Client: Which surface does the binder cover on this target, a putative pre-16S rRNA nuclease from Campylobacterales? The binder is a 64-residue minibinder.

Target: MKTLALDIGLKRIGLALCINKTIAMPLDAVIRKNRNQAANEIRKYIKEYDINTLVVGIPIGGSGEDEMCKRIKHFVSLLEFDKEIFFVDESFSSKKAQEFKIANLKKKDGKLDSLAAYLILKDFYGLI

Starting binder: QSEEEKAEAEAYYIFAELLLEYFLNGKMDPEIAKFAVKQVDALNNGEISVKEFKKKVQDYFKKQ

Backbone model:
Amino acid sequence: MKTLALDIGLKRIGLALCINKTIAMPLDAVIRKNRNQAANEIRKYIKEYDINTLVVGIPIGGSGEDEMCKRIKHFVSLLEFDKEIFFVDESFSSKKAQEFKIANLKKKDGKLDSLAAYLILKDFYGLI
Amino acid sequence: QSEEEKAEAEAYYIFAELLLEYFLNGKMDPEIAKFAVKQVDALNNGEISVKEFKKKVQDYFKKQ
Repeated sequence: MKTLALDIGLKRIGLALCINKTIAMPLDAVIRKNRNQAANEIRKYIKEYDINTLVVGIPIGGSGEDEMCKRIKHFVSLLEFDKEIFFVDESFSSKKAQEFKIANLKKKDGKLDSLAAYLILKDFYGLI
Repeated sequence: QSEEEKAEAEAYYIFAELLLEYFLNGKMDPEIAKFAVKQVDALNNGEISVKEFKKKVQDYFKKQ
């Protein structure tokens, strides 16, 4: 069983993989040049890793949450994924990822976005 | 929880920490992710033992 987590932003999509509900790892983020390019790259990951579950972070309590949720769900529809999709609150995972940001990470290379996706998976499956 | 399950969980934890360290230091690449999938699947399917899994992980990261 393979799960891909998505932290979908305006410019970058953070990615993480969980293998058999046992081990999670962050993957290189996708830089959004256009909607079709980004969707194609993620469909390649889905095929390459035989993904059968998506876990997608959505913002809750933010000032633009309704519009951002619409954008996220629209992008997910472009993936044409026909198996289980879970939308989860990313508030804690995004907060924890920012703590890594203080340490060593550049804002624009997508590492923080993929750390957020990674923390979503650890919370979703209760991994330590 | 059998001793084998505990040993397996510890091996996963150690491997996950190595993968995270590689990612944070800019060393993660698709080949490492494919290696991880292959080894975790092999362990889950009973194709390798926990001892063999630990050795494969150790040997792989020695060559990096």

Consultant: It covers a largely hydrophobic stretch of target strand and loop from I19 to L27, flanked by helical residues: E48 and Y49 on one side, and K111, S114, L115 and Y118 on the other. The binder lays two helices, joined by a short loop, across it. All structures and effects on binding discussed here are computed, not measured.

Client: How does the first round go, with P30S and A36V?

Consultant: The pair is predicted to be deleterious. Both sit in the binder's second helix. Serine, like proline, only grazes the target's Y49, and valine rests on the target's M25 as alanine does. The contacts leave the decline unexplained, and the starting design stays.

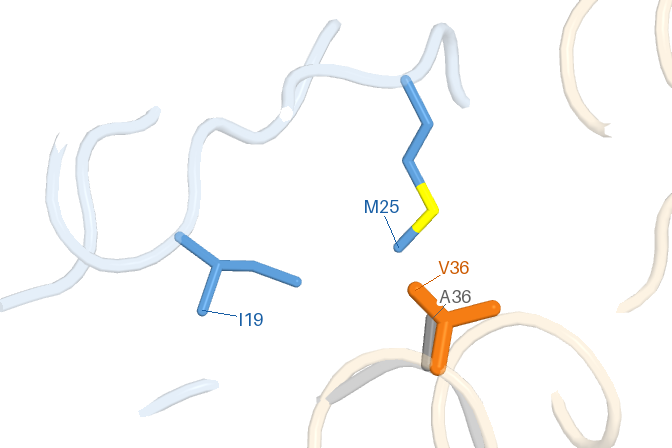
A36V beside the target's I19 and M25, with the old side chain gray, the new one orange and target residues blue. Dashes in these pictures mark polar contacts in a single prediction; the text counts only contacts that most of the models share.

Client: What about A33E?

Consultant: This substitution is predicted to be neutral. In the second helix, alanine lies against the target's M25 and Y49. Glutamate keeps M25, reaches L27 and hydrogen-bonds to Y49, while the binder's K34 stops packing against the target's E48. Gains and losses may cancel, and it is not adopted.

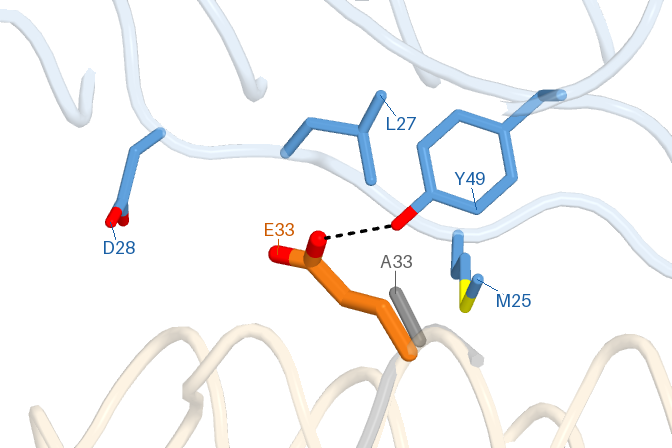
A33E with the target's M25, L27, D28 and Y49.

Client: And L20F with D41E?

Consultant: Together they are predicted to be deleterious. In the first helix, phenylalanine adds the target's L115 to leucine's contacts with P26 and Y118. In the second, glutamate keeps aspartate's salt bridge to the target's K2 but loses its hydrogen bond to N20. Either the bulkier ring or the missing bond could be responsible.

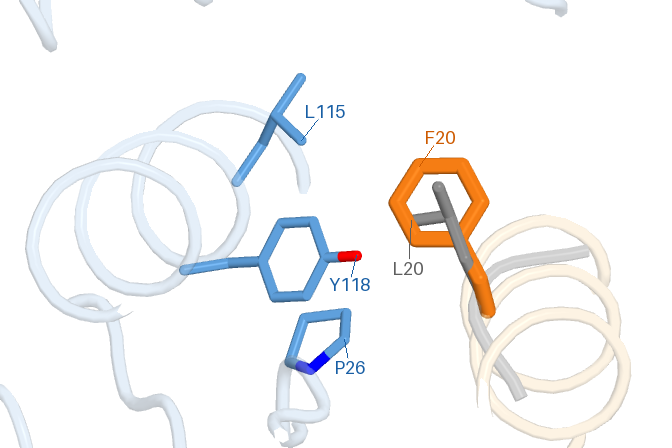
L20F with the target's P26, L115 and Y118.

Client: What does L20M do alone?

Consultant: Its predicted effect is neutral. Methionine also touches the target's P26, L115 and Y118. The binder's loop gains backbone hydrogen bonds, from G26 to the target's K111 and from M28 to its D28, and M28 settles against the target's L27. More contacts need not mean a better design, and leucine stays.

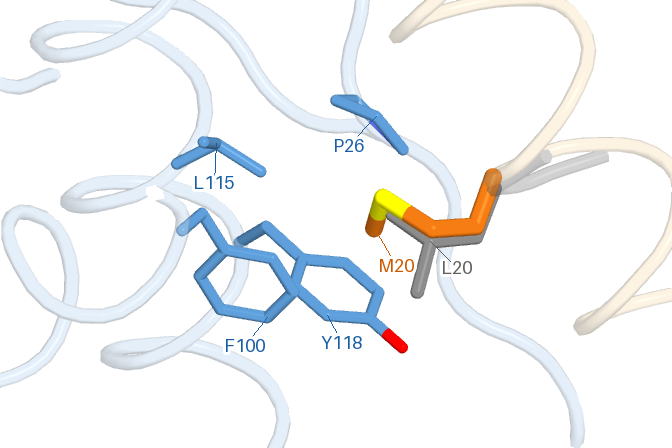
L20M with the target's P26, F100, L115 and Y118.

Client: How about F15Y and G26A?

Consultant: That combination is predicted to be deleterious. Tyrosine in the first helix lies on the target's I23, as phenylalanine does. In the loop, glycine skims the target's K111, whereas alanine forms a backbone hydrogen bond to it, and the binder's M28 again engages the target's L27 and D28. These gains do not explain the result; the added hydroxyl or reduced backbone freedom might carry a cost.

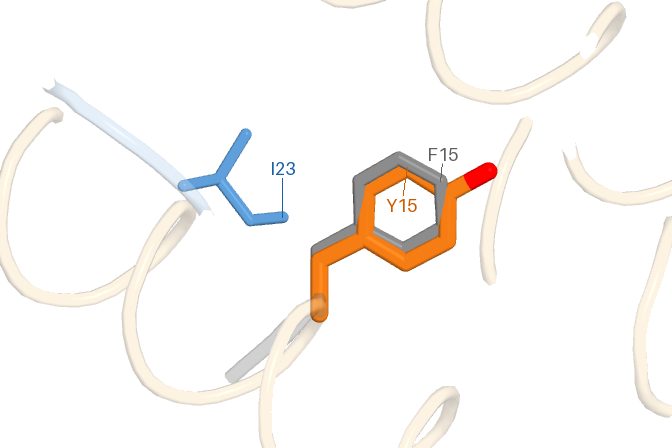
F15Y beside the target's I23.

Client: What happens with L19M?

Consultant: It is predicted to be strongly deleterious. Leucine in the first helix sits against the target's M25, and methionine keeps that contact while adding I23. No lost contact accounts for the drop. Leucine's branched shape may fit this spot better than a long, flexible chain.

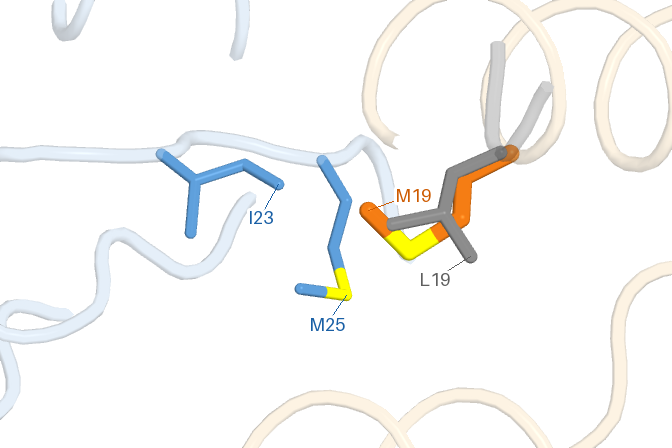
L19M with the target's I23 and M25.

Client: And Y12F with L19F?

Consultant: The prediction is strongly deleterious here too. Within the first helix, F12 adds the target's I23 to tyrosine's contact with T22, and F19 adds P26 to leucine's contact with M25. However, the binder's Y13 and A16 lose the target's I128 and I23, respectively. A ring at 19 may displace the helix, which would fit a preference for leucine, though Y12F could contribute.

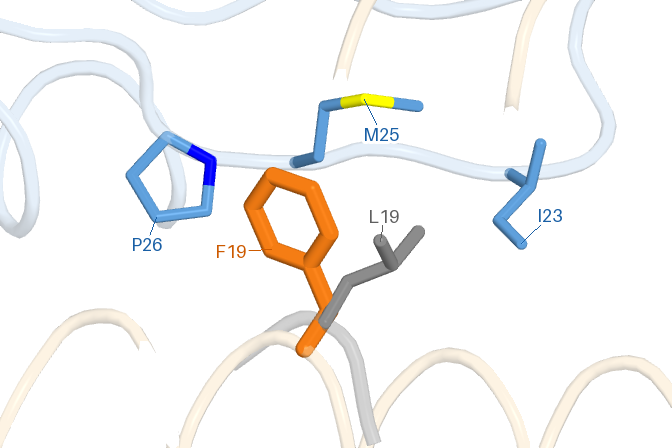
L19F with the target's I23, M25 and P26.

Client: What does Y12L give?

Consultant: Y12L is predicted to be beneficial, and it is carried into the best design so far. Tyrosine presses on the target's T22, whereas leucine only brushes T22 and I23. Meanwhile N44, in the binder's second helix, gains a hydrogen bond to T22. Removing the ring may let this end of the interface settle more comfortably.

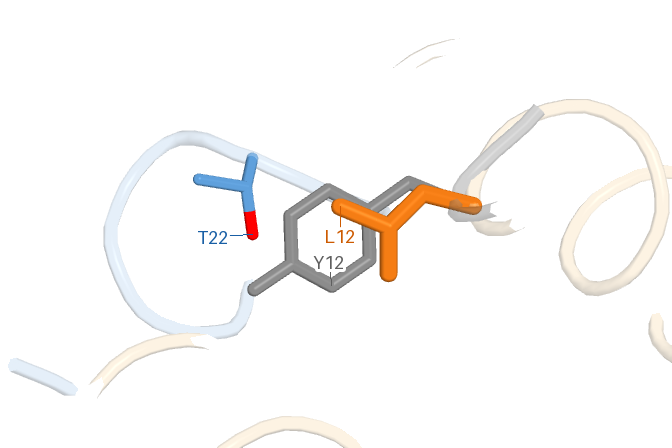
Y12L beside the target's T22.

Client: On that design, what about F23L and M28Q?

Consultant: They are predicted to be deleterious. F23, in the first helix, nestles among the target's P26, L27, K111, S114 and L115, and leucine retains only P26. The binder's L24 also loses the target's L115, and its N44 loses the bond to T22. In the loop, both methionine and glutamine make only faint contact. An underfilled site at 23 is a plausible cause, though not an isolated one.

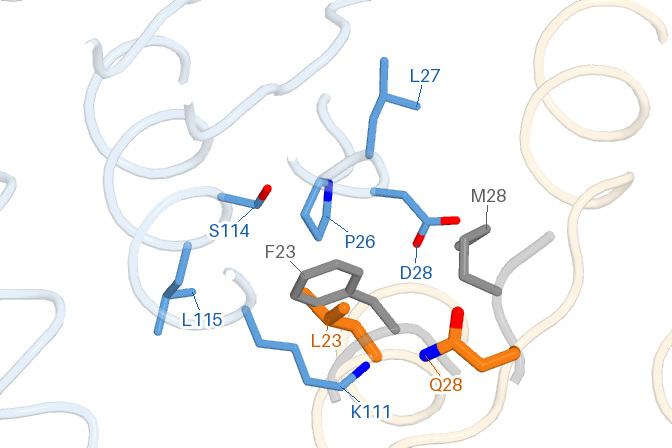
F23L and M28Q with the target's P26, L27, D28, K111, S114 and L115.

Client: How do K34G and D41A fare?

Consultant: This second-helix pair is predicted to be deleterious. Lysine only skims the target's E48 in this design, and glycine skims Y49. Alanine gives up both of aspartate's links, the salt bridge to the target's K2 and the hydrogen bond to N20. The binder's F23 and V37 also lose the target's L27 and Y49, respectively. The missing polar links could matter, as could glycine's tendency to destabilize helices.

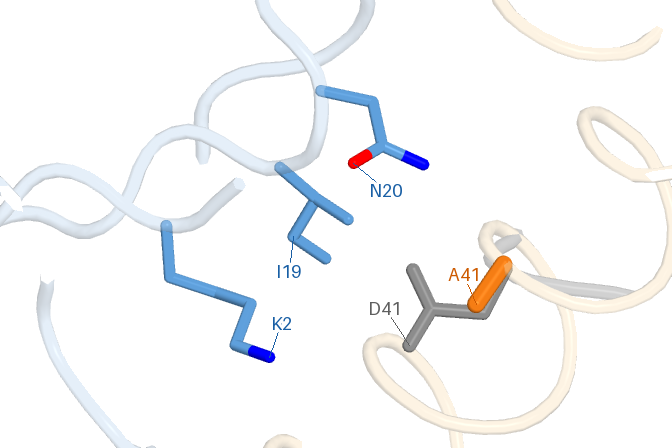
D41A with the target's K2, I19 and N20.

Client: And M28I?

Consultant: It comes out neutral in the predictions. Isoleucine in the loop packs against the target's D28, where methionine only grazes P26 and D28. Elsewhere the binder gains one contact with the target's M25 but loses another, along with some packing on L27 and Y49. The position appears to tolerate this swap, but methionine is kept.

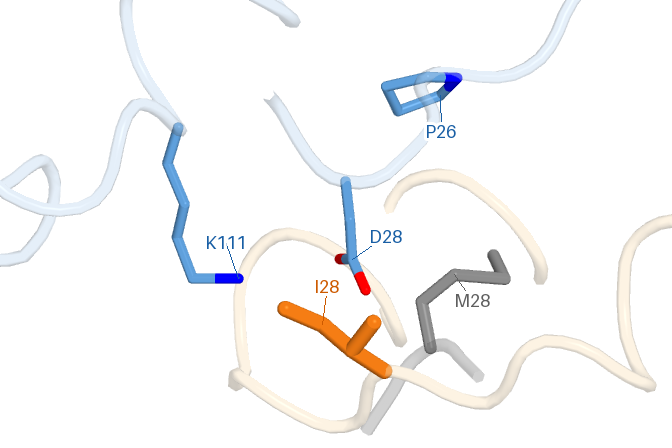
M28I with the target's P26, D28 and K111.

Client: What comes of A33V with V37I?

Consultant: The two are predicted to be beneficial, and both join Y12L in the best design so far. Along the second helix, V33 extends alanine's contact with the target's Y49 to M25 and L27, while I37 adds K2 and L17 to valine's I19 and Y49. The binder's loop also forms backbone bonds to the target's K111 and D28. Slightly larger branched side chains probably fill this hydrophobic surface better, although neither can be credited separately.

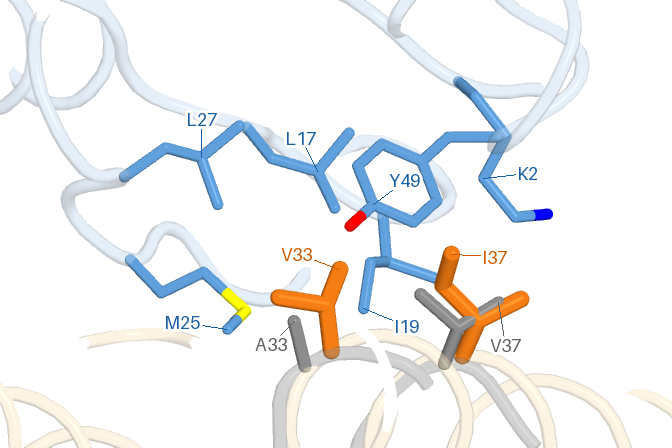
V37I and A33V with the target's K2, L17, I19, M25, L27 and Y49.

Client: From there, what about L12M and K34R?

Consultant: A neutral effect is predicted, so neither is kept. Methionine in the first helix rests on the target's I23, which leucine merely brushes. Arginine in the second preserves the salt bridge that lysine makes to the target's E48 in this design, but loses the packing on E48 and Y49. Either positive residue seems acceptable in this pairing.

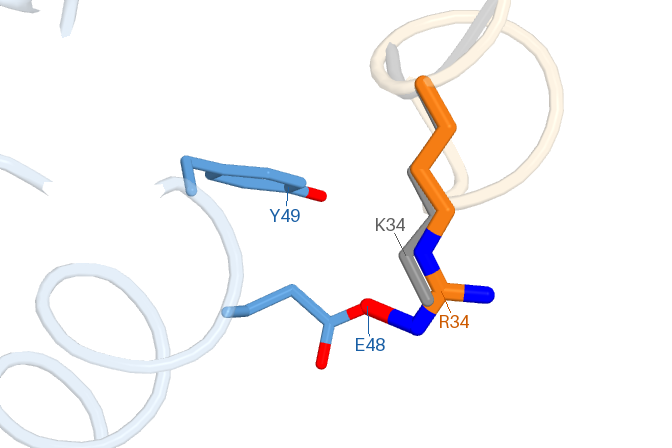
K34R with the target's E48 and Y49.

Client: And M28D with I37M?

Consultant: These are predicted to be deleterious. In the loop, methionine's packing on the target's L27 and backbone bond to D28 give way to an aspartate close to that same negative D28. The binder's G26 also loses its bond to the target's K111. In the second helix, M37 reaches the same residues as isoleucine. Charge repulsion is a reasonable suspect, but the fit at 37 may suffer too.

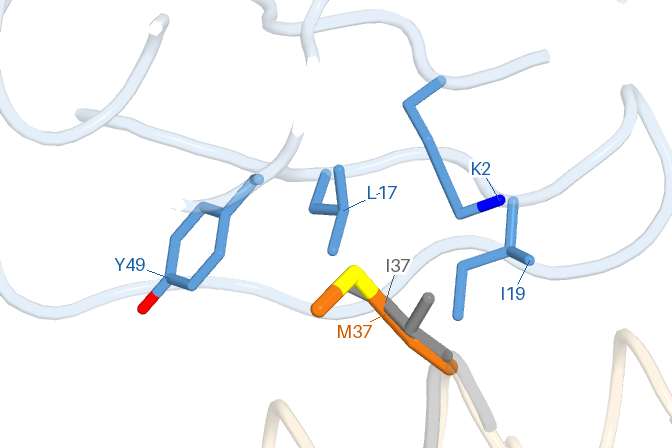
I37M with the target's K2, L17, I19 and Y49.

Client: What do F23I and M28G do?

Consultant: Their predicted effect is strongly deleterious. Isoleucine in the first helix touches only the target's M25 and P26, giving up phenylalanine's contacts with L27, K111, S114 and L115. Glycine in the loop finds no lasting partner, and backbone bonds to the target's K111 and D28 disappear. As with F23L, the ring seems hard to replace, but position 28 changes in both rounds.

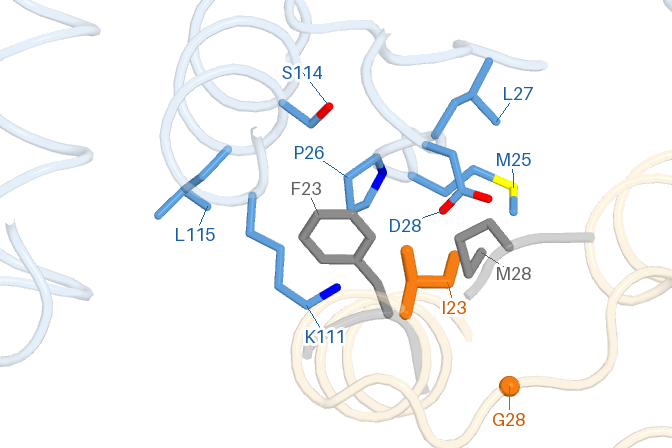
F23I and M28G with the target's M25, P26, L27, D28, K111, S114 and L115.

Client: How about M28F and V33M?

Consultant: This pair is predicted to be strongly deleterious. F28 keeps the loop's hold on the target's L27 and D28 and adds M25. In the second helix, M33 trades valine's contact with the target's M25 for L17, and the binder's K34 stops packing on E48. Two larger side chains around the target's L27 may crowd each other, though the contacts alone do not explain so large a drop.

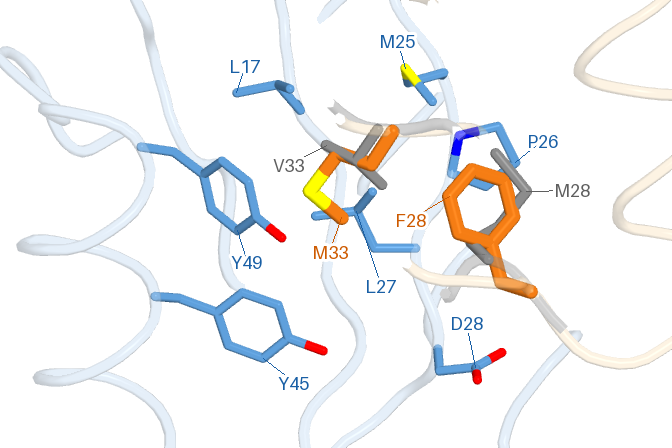
V33M and M28F with the target's L17, M25, P26, L27, D28, Y45 and Y49.

Client: What about L24W?

Consultant: The prediction is neutral, and leucine remains. In the first helix, it lies against the target's I102 and L115, while tryptophan meets K107 and K111 instead. An aromatic ring can rest along lysine's hydrocarbon chain, so one patch may simply stand in for the other.

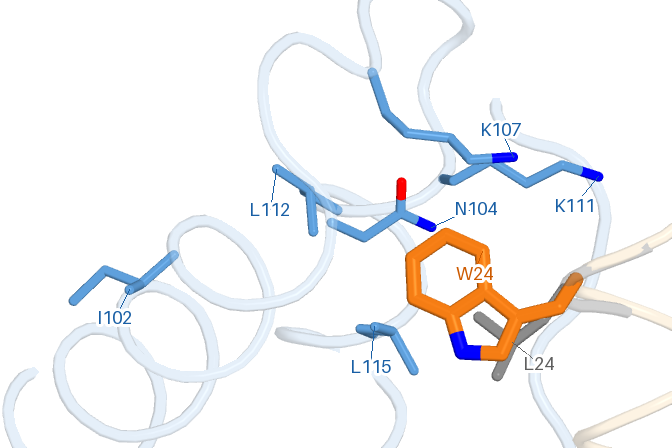
L24W with the target's I102, N104, K107, K111, L112 and L115.

Client: And P30V with V33L?

Consultant: The round is predicted to be deleterious. In the second helix, V30 loses proline's packing on the target's E48 and only grazes Y49, while L33 keeps L27 and Y49 but lets go of M25. The binder's loop loses its contact with the target's L27 and its backbone bonds to K111 and D28. Proline and the compact valine may help position that loop, though their roles are not separated.

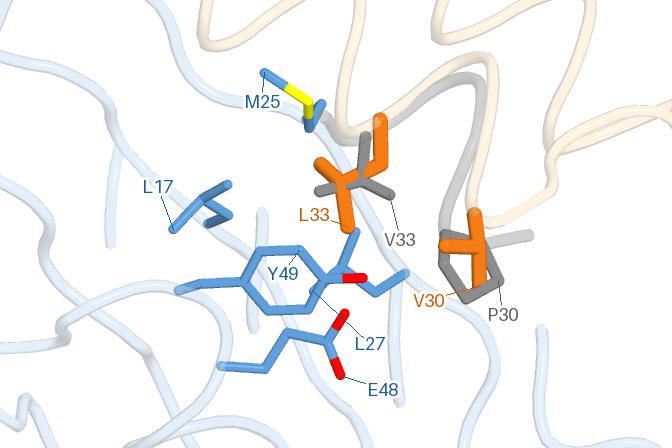
V33L and P30V with the target's L17, M25, L27, E48 and Y49.

Client: Which design is best overall?

Consultant: The one carrying Y12L, A33V and V37I. It is predicted to be far better than the start, and its interface is modelled with confidence.

Final binder: QSEEEKAEAEALYIFAELLLEYFLNGKMDPEIVKFAIKQVDALNNGEISVKEFKKKVQDYFKKQ

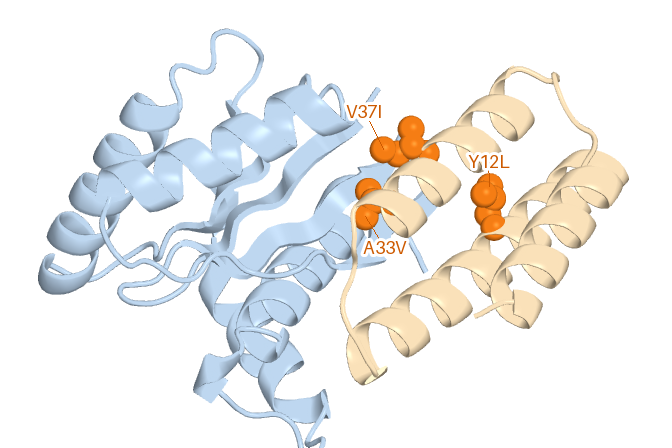
The final complex, with the target pale blue, the binder pale orange and side chains that differ from the start as orange spheres.

Client: So what does this target want from a binder?

Consultant: The predictions favor closely fitted hydrophobic side chains. On the binder's first helix, that means leucine at 19 against the target's M25, phenylalanine at 23 between the target's P26, L27 and the K111 helix, leucine or methionine at 20, and leucine over tyrosine at 12. On the second, they favor V33 and I37 together, covering the target's L17, I19, M25, L27 and Y49. Around this core, the binder's D41 and N44 engage the target's N20, D41 also pairs with K2, and a positive residue at 34 faces E48.

The clearest thing to avoid is methionine at 19. Evidence from paired substitutions also argues against a ring at 19, smaller side chains at 23, a negative charge at 28, enlarging 28 and 33 together, and replacing P30 or D41. Throughout, the predictions favor a suitable shape over simply touching more of the target.